Sequence changes in a minibinder against a Nocardiopsis DUF6221 protein

The target is a DUF6221 family protein from an unclassified Nocardiopsis, possibly just one domain of it.

Target sequence: MTRTDPHLGRSGTSMTIVEFLNARLDEEQAVARKARPGPWHADGEGAKVLDGAGSPVVEAGGSPDTARHIARHHPERVLREVALRRRMIQEIDEYTRFSGKRLDGELARQVLGALAGAYSDHPDHRAEWTV

Starting minibinder sequence: MKLTSKERARLILEGVPPLLAERMREEGVPLDPSYADLIVQLAAVKAGIRVQDKLDSGDLEGLTFEELLRKAVEEAYDIAMEIYEEYSSSN

All structures and binding changes described here are computed predictions, not measurements.

The first trial makes the mutation Y84W in the binder's third helix, where Tyr84 has no lasting contact with the target. Once Y84W is introduced, the design is predicted to become neither a tighter nor a weaker binder. Trp84 also stays clear of the target, which probably explains why the larger ring makes little difference. The starting design remains the running best.

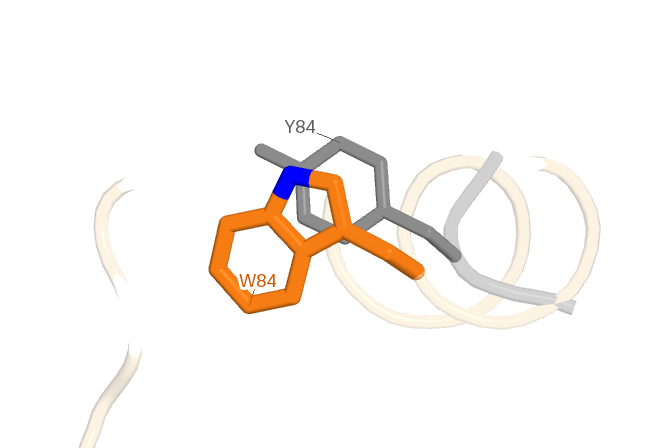
Y84W, with the old side chain in gray and the new one in orange; target residues, blue in close-ups, are too distant to appear here. Here and below, any dashes link polar atoms that lie close in one sampled model; the text follows the consensus of the predictions, so the two can differ.

Trial 2 tests I12R in the first helix, where the binder's Ile12 rests against the target's Leu107. With I12R, the binder is expected to grip the target worse, and the mutation is dropped. The variant cannot be placed on the target with confidence, so there are no new contacts to inspect. A plausible reason is that arginine's charged group is costly to bury beside a leucine.

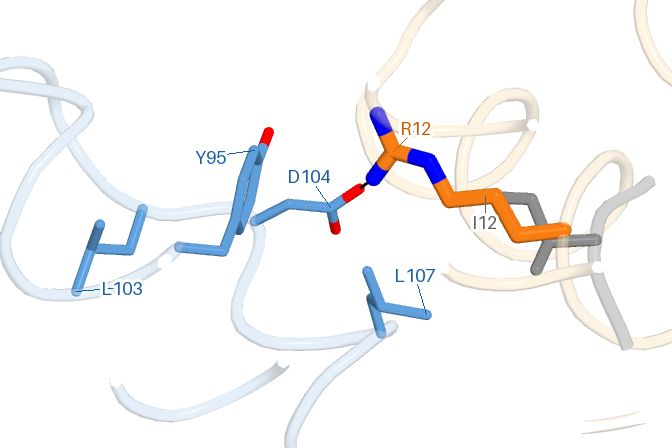
I12R with the target's Tyr95, Leu103, Asp104 and Leu107.

Trial 3 pairs I39M with N91Q. Ile39, in the binder's second helix, packs against the target's Leu84, while Asn91, at the binder's tail, grazes the target's Arg80. With both mutations, the modelled hold on the target loosens, and neither is kept. Met39 only brushes Leu84, and Gln91 finds no steady partner. The poorer packing is a reasonable suspect, though the pair was not tested separately.

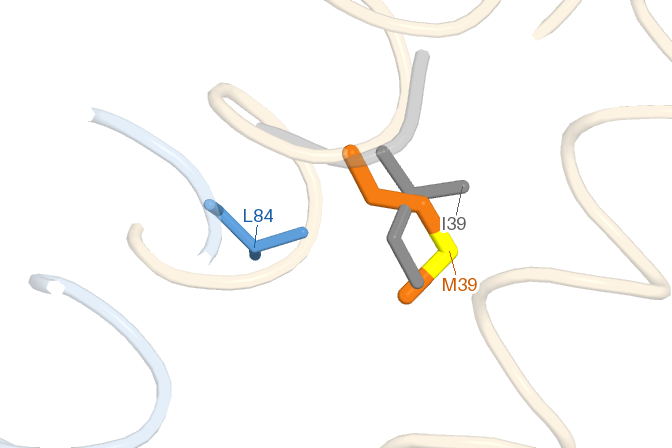
I39M beside the target's Leu84.

Trial 4 makes L42M in the second helix, where Leu42 lies against the target's Arg87 and Met88. Once L42M is introduced, the predicted interaction weakens sharply, so Leu42 stays. No reliable bound arrangement emerges. Methionine is hydrophobic too, but unbranched and more flexible, which suggests that this site depends on leucine's shape.

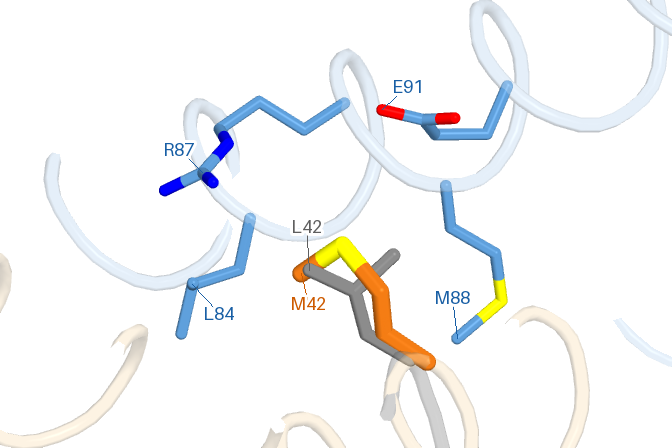
L42M among the target's Leu84, Arg87, Met88 and Glu91.

Trial 5 tries R50K, at a second-helix arginine that does not consistently reach the target. With R50K, the design is predicted to rank alongside the running best as a binder. Lys50 keeps the positive charge and likewise has no steady contact. A hydrogen bond appears between the binder's Asp53 and the target's Tyr95, without evident benefit, and the mutation is set aside.

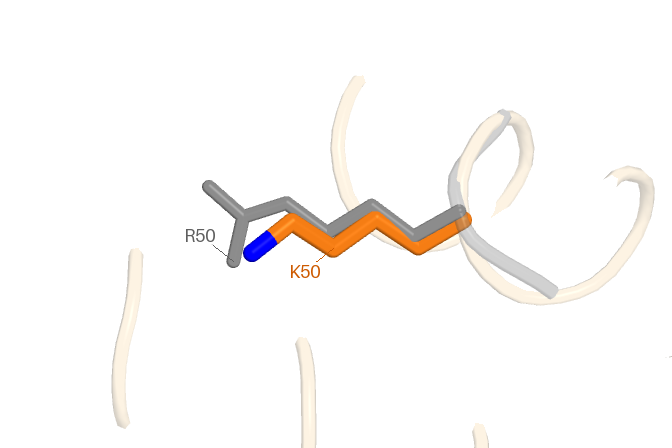
R50K, with no target residue near enough to show.

Trial 6 introduces A9T in the first helix, where Ala9 sits against the target's Glu106. With this mutation, the design is predicted to become a tighter binder. Thr9 still touches Glu106, and it also packs against the target's Leu107 and hydrogen bonds to that residue's backbone. Threonine likely fits because it offers a methyl group for packing and a hydroxyl for bonding in one small side chain. A9T joins the running best.

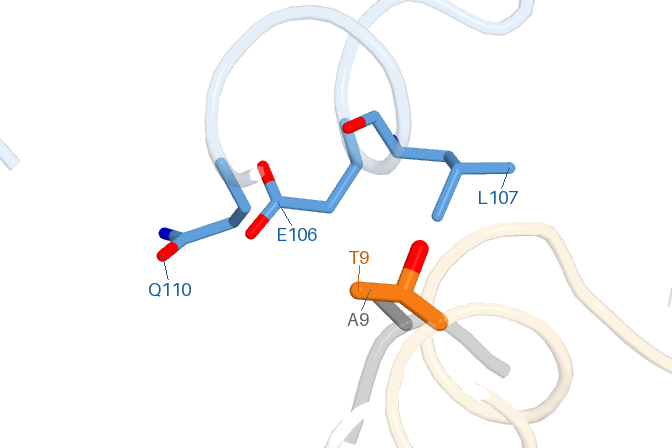
A9T with the target's Glu106, Leu107 and Gln110.

Trial 7 makes Q52L in the second helix, where Gln52 just skims the target's Tyr95. With Q52L, the binder is predicted to grip the target better, and the mutation is carried forward. Leu52 has no stable target contact, although a hydrogen bond forms elsewhere, between the binder's Tyr35 and the target's Arg80. Leucine may help steady the helix, but the local contacts do not explain the gain.

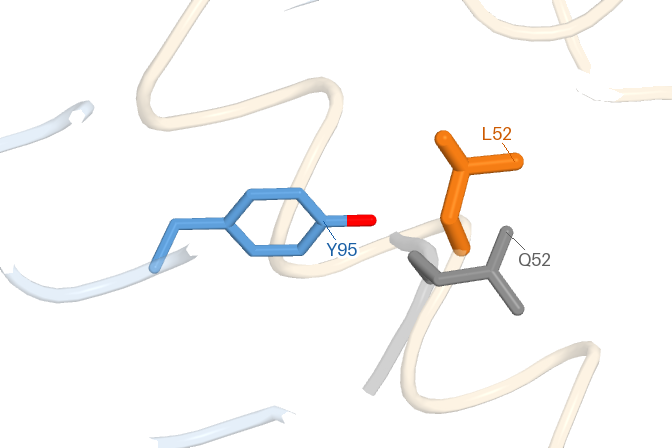
Q52L near the target's Tyr95.

Trial 8 tests S34E, at a second-helix serine that hydrogen bonds to the target's Arg77. With S34E, the computed hold on the target is essentially unchanged, so Ser34 stays. Glu34 forms a salt bridge with Arg77 but also comes close to the target's negatively charged Glu81, and the binder's Tyr35 loses its hydrogen bond to the target's Arg80. These effects may roughly cancel.

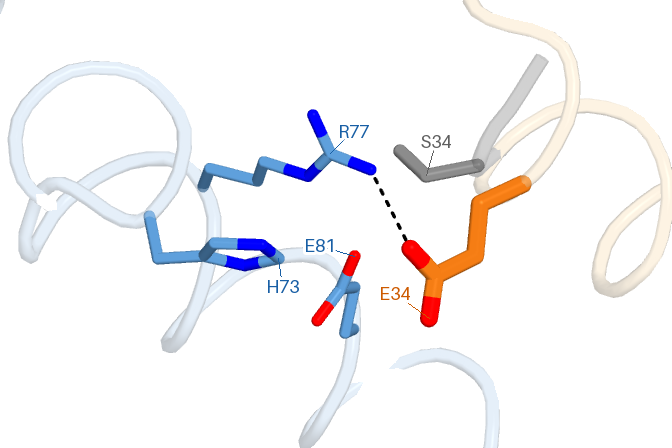
S34E with the target's His73, Arg77 and Glu81.

Trial 9 combines T9A and V45I. The binder's Thr9 now touches the target's Glu106, Leu107 and Gln110 and bonds to the Leu107 backbone, while Val45, in the second helix, meets the target's Met88 and Glu91. Once both are introduced, the predicted interaction persists much as before. Ala9 keeps Glu106 and Leu107 but gives up the hydrogen bond, and Ile45 contacts the target's Met88 and Val111. The binder's Leu38 also reaches Met88, and its Asp56 forms a salt bridge with the target's Lys101. These contacts may make up for losing threonine, but the running best stays as it is.

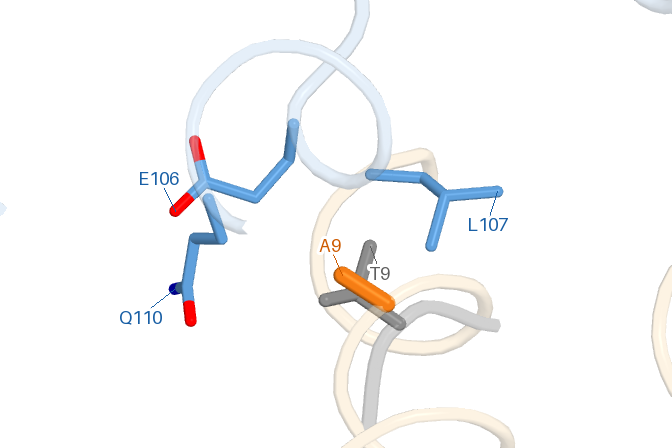
T9A with the target's Glu106, Leu107 and Gln110.

Trial 10 brings K6L in the first helix and Q41H in the second. Lys6 lightly touches the target's Glu106, and Gln41 does the same to the target's Met88. With the pair, the design is expected to rank level with the running best, and neither is adopted. Leu6 and His41 make the same glancing contacts, probably too slight to matter much.

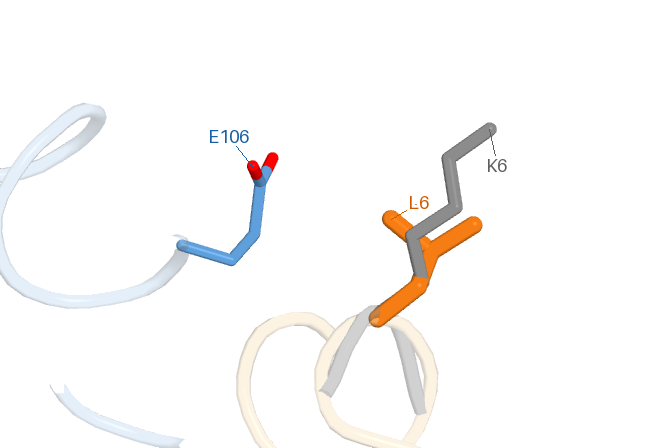
K6L beside the target's Glu106.

Trial 11 makes S34A and L38V, both in the second helix. Ser34 hydrogen bonds to the target's Arg77, and Leu38 nestles among the target's Glu81, Leu84 and Arg85. Once these are introduced, the design is predicted to become a far weaker binder, and both are discarded. Ala34 only grazes the target's Arg72, Arg77 and Glu81, while Val38 keeps Leu84 and Arg85 but loses Glu81. Farther away, the binder's Thr9 loses its hydrogen bond and its packing against the target's Glu106 and Leu107. Shortening these side chains may shift the whole binder, though neither mutation can be blamed alone.

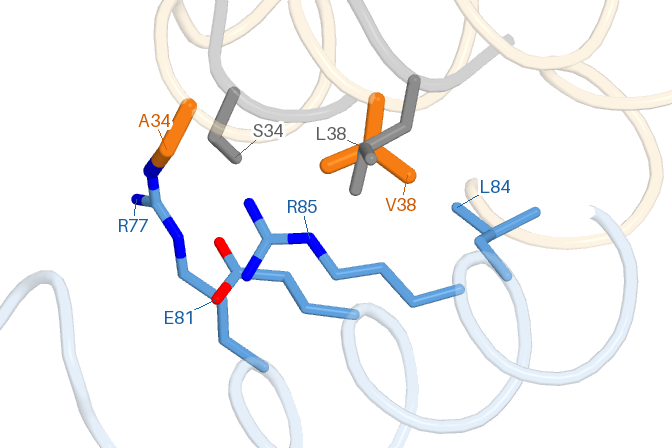
L38V and S34A with the target's Arg77, Glu81, Leu84 and Arg85.

Trial 12 tests S5H and K6H, at first-helix neighbors that each brush the target's Glu106. With the two histidines, the binder is predicted to grip the target much worse, so neither is kept. His5 leans on the target's Asp104, and His6 has no steady contact. The hydrogen bonds from the binder's Thr9 and Tyr35 to the target both disappear, hinting that one or both rings disturb how the binder sits.

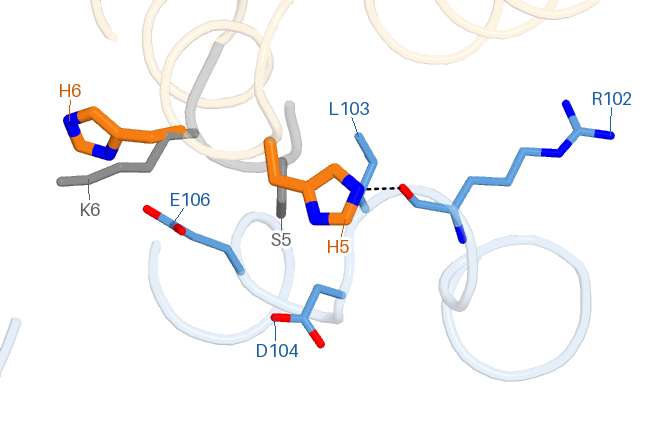
S5H and K6H with the target's Arg102, Leu103, Asp104 and Glu106.

Trial 13 applies I12R to the current running best, whose Ile12 still packs against the target's Leu107. With I12R, the modelled hold loosens greatly, and Ile12 is retained. Again the binder has no trustworthy placement. A9T and Q52L apparently cannot offset a charged residue at this hydrophobic contact.

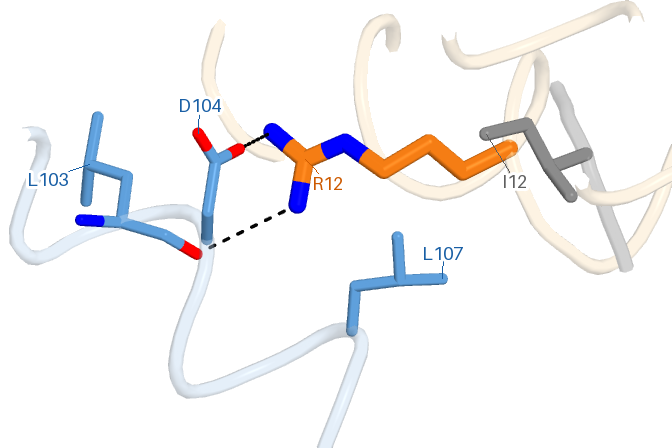
I12R with the target's Leu103, Asp104 and Leu107.

Trial 14 combines I12K with Y35Q. The binder's Ile12 contacts the target's Leu107, while Tyr35, in the second helix, lies against the target's Arg80 and Glu81 and hydrogen bonds to Arg80. Once both are introduced, the computed interaction weakens severely, and the pair is dropped. The bound structure is too uncertain to read. Lysine may pose the same problem as arginine at position 12, but losing the tyrosine ring could contribute as well.

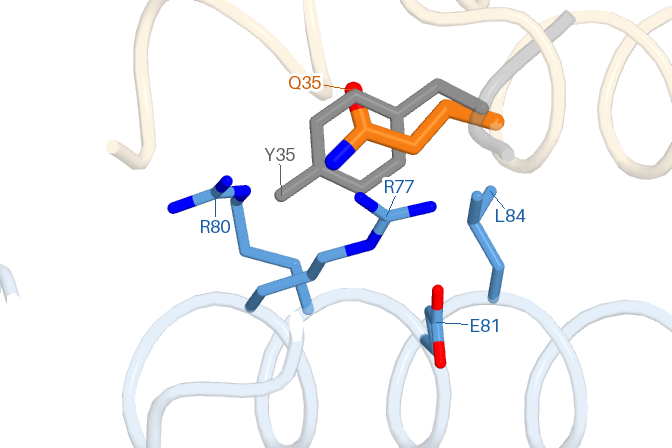
Y35Q with the target's Arg77, Arg80, Glu81 and Leu84.

Trial 15 makes A36G and V45L in the second helix. Ala36 has no regular target contact, and Val45 touches the target's Met88 and Glu91. With these mutations, the design is predicted to rank above the running best, and both are carried forward. Gly36 stays off the target, while Leu45 packs against the target's Glu91, Ile92 and Leu107. The binder's Gln41 settles onto Met88, although its Ser34 and Tyr35 lose their hydrogen bonds to the target's Arg77 and Arg80. Leucine's longer reach into a hydrophobic patch is a plausible explanation, but an effect of glycine cannot be excluded.

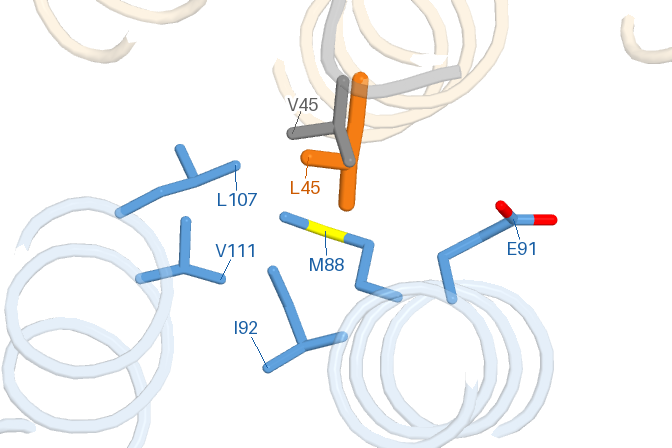
V45L among the target's Met88, Glu91, Ile92, Leu107 and Val111.

Trial 16 tries L63F in a binder loop, where Leu63 makes no sustained target contact. Once L63F is introduced, the design is expected to bind neither more tightly nor more weakly, so Leu63 stays. Phe63 does not engage the target either, which probably accounts for the result.

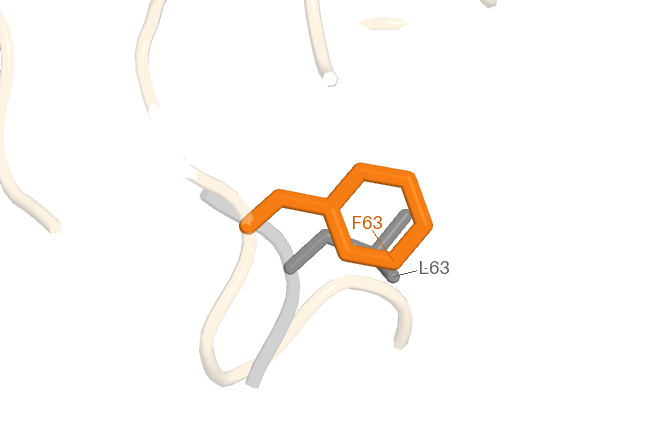
L63F, with no target residue close enough to draw.

The best design overall carries A9T, A36G, V45L and Q52L. It is predicted to bind far better than the starting design, and its interface is modelled with confidence.

Final sequence: MKLTSKERTRLILEGVPPLLAERMREEGVPLDPSYGDLIVQLAALKAGIRVLDKLDSGDLEGLTFEELLRKAVEEAYDIAMEIYEEYSSSN

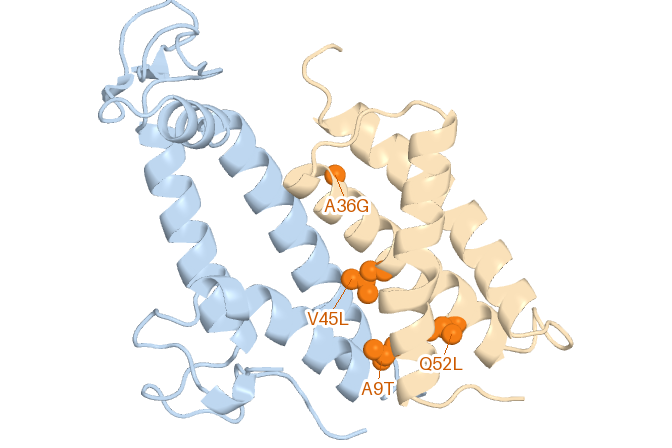
The final complex, with the target in pale blue, the binder in pale orange and the side chains changed from the start as orange spheres.

The predictions favor a binder that lays well-fitted hydrophobic side chains along the target's helices. In the binder's second helix, Tyr35 covers the target's Arg80 and Leu84, Leu38 meets its Glu81, Leu84 and Arg85, Leu42 meets its Arg87 and Met88, and Ile49 meets its Tyr95. The target's Leu107 is a focal point, touched by the binder's Thr9, Ile12, Leu13 and Leu45. Single mutations support threonine over alanine at binder position 9, isoleucine over arginine at 12, and leucine over methionine at 42. The case for Tyr35, Leu38, Ile39 and Leu45 rests on paired mutations, and the binder's Leu52 is favored for reasons that remain unclear.

Polar contacts complete the modelled interface, though most were never tested individually. The binder's Asp32 forms salt bridges with the target's Arg72 and Arg77, as do its Lys46 with the target's Glu91 and its Glu86 with the target's Arg87. The binder's Ser5, Ser34 and Tyr87 hydrogen bond to the target's Asp104, Glu81 and Arg87, respectively.

The predictions argue against a positive charge at binder position 12, methionine at 42, shrinking 34 and 38 together, and paired histidines at 5 and 6. They also suggest little gain from a salt bridge that brings like charges together, or from conservative swaps at positions that do not touch the target.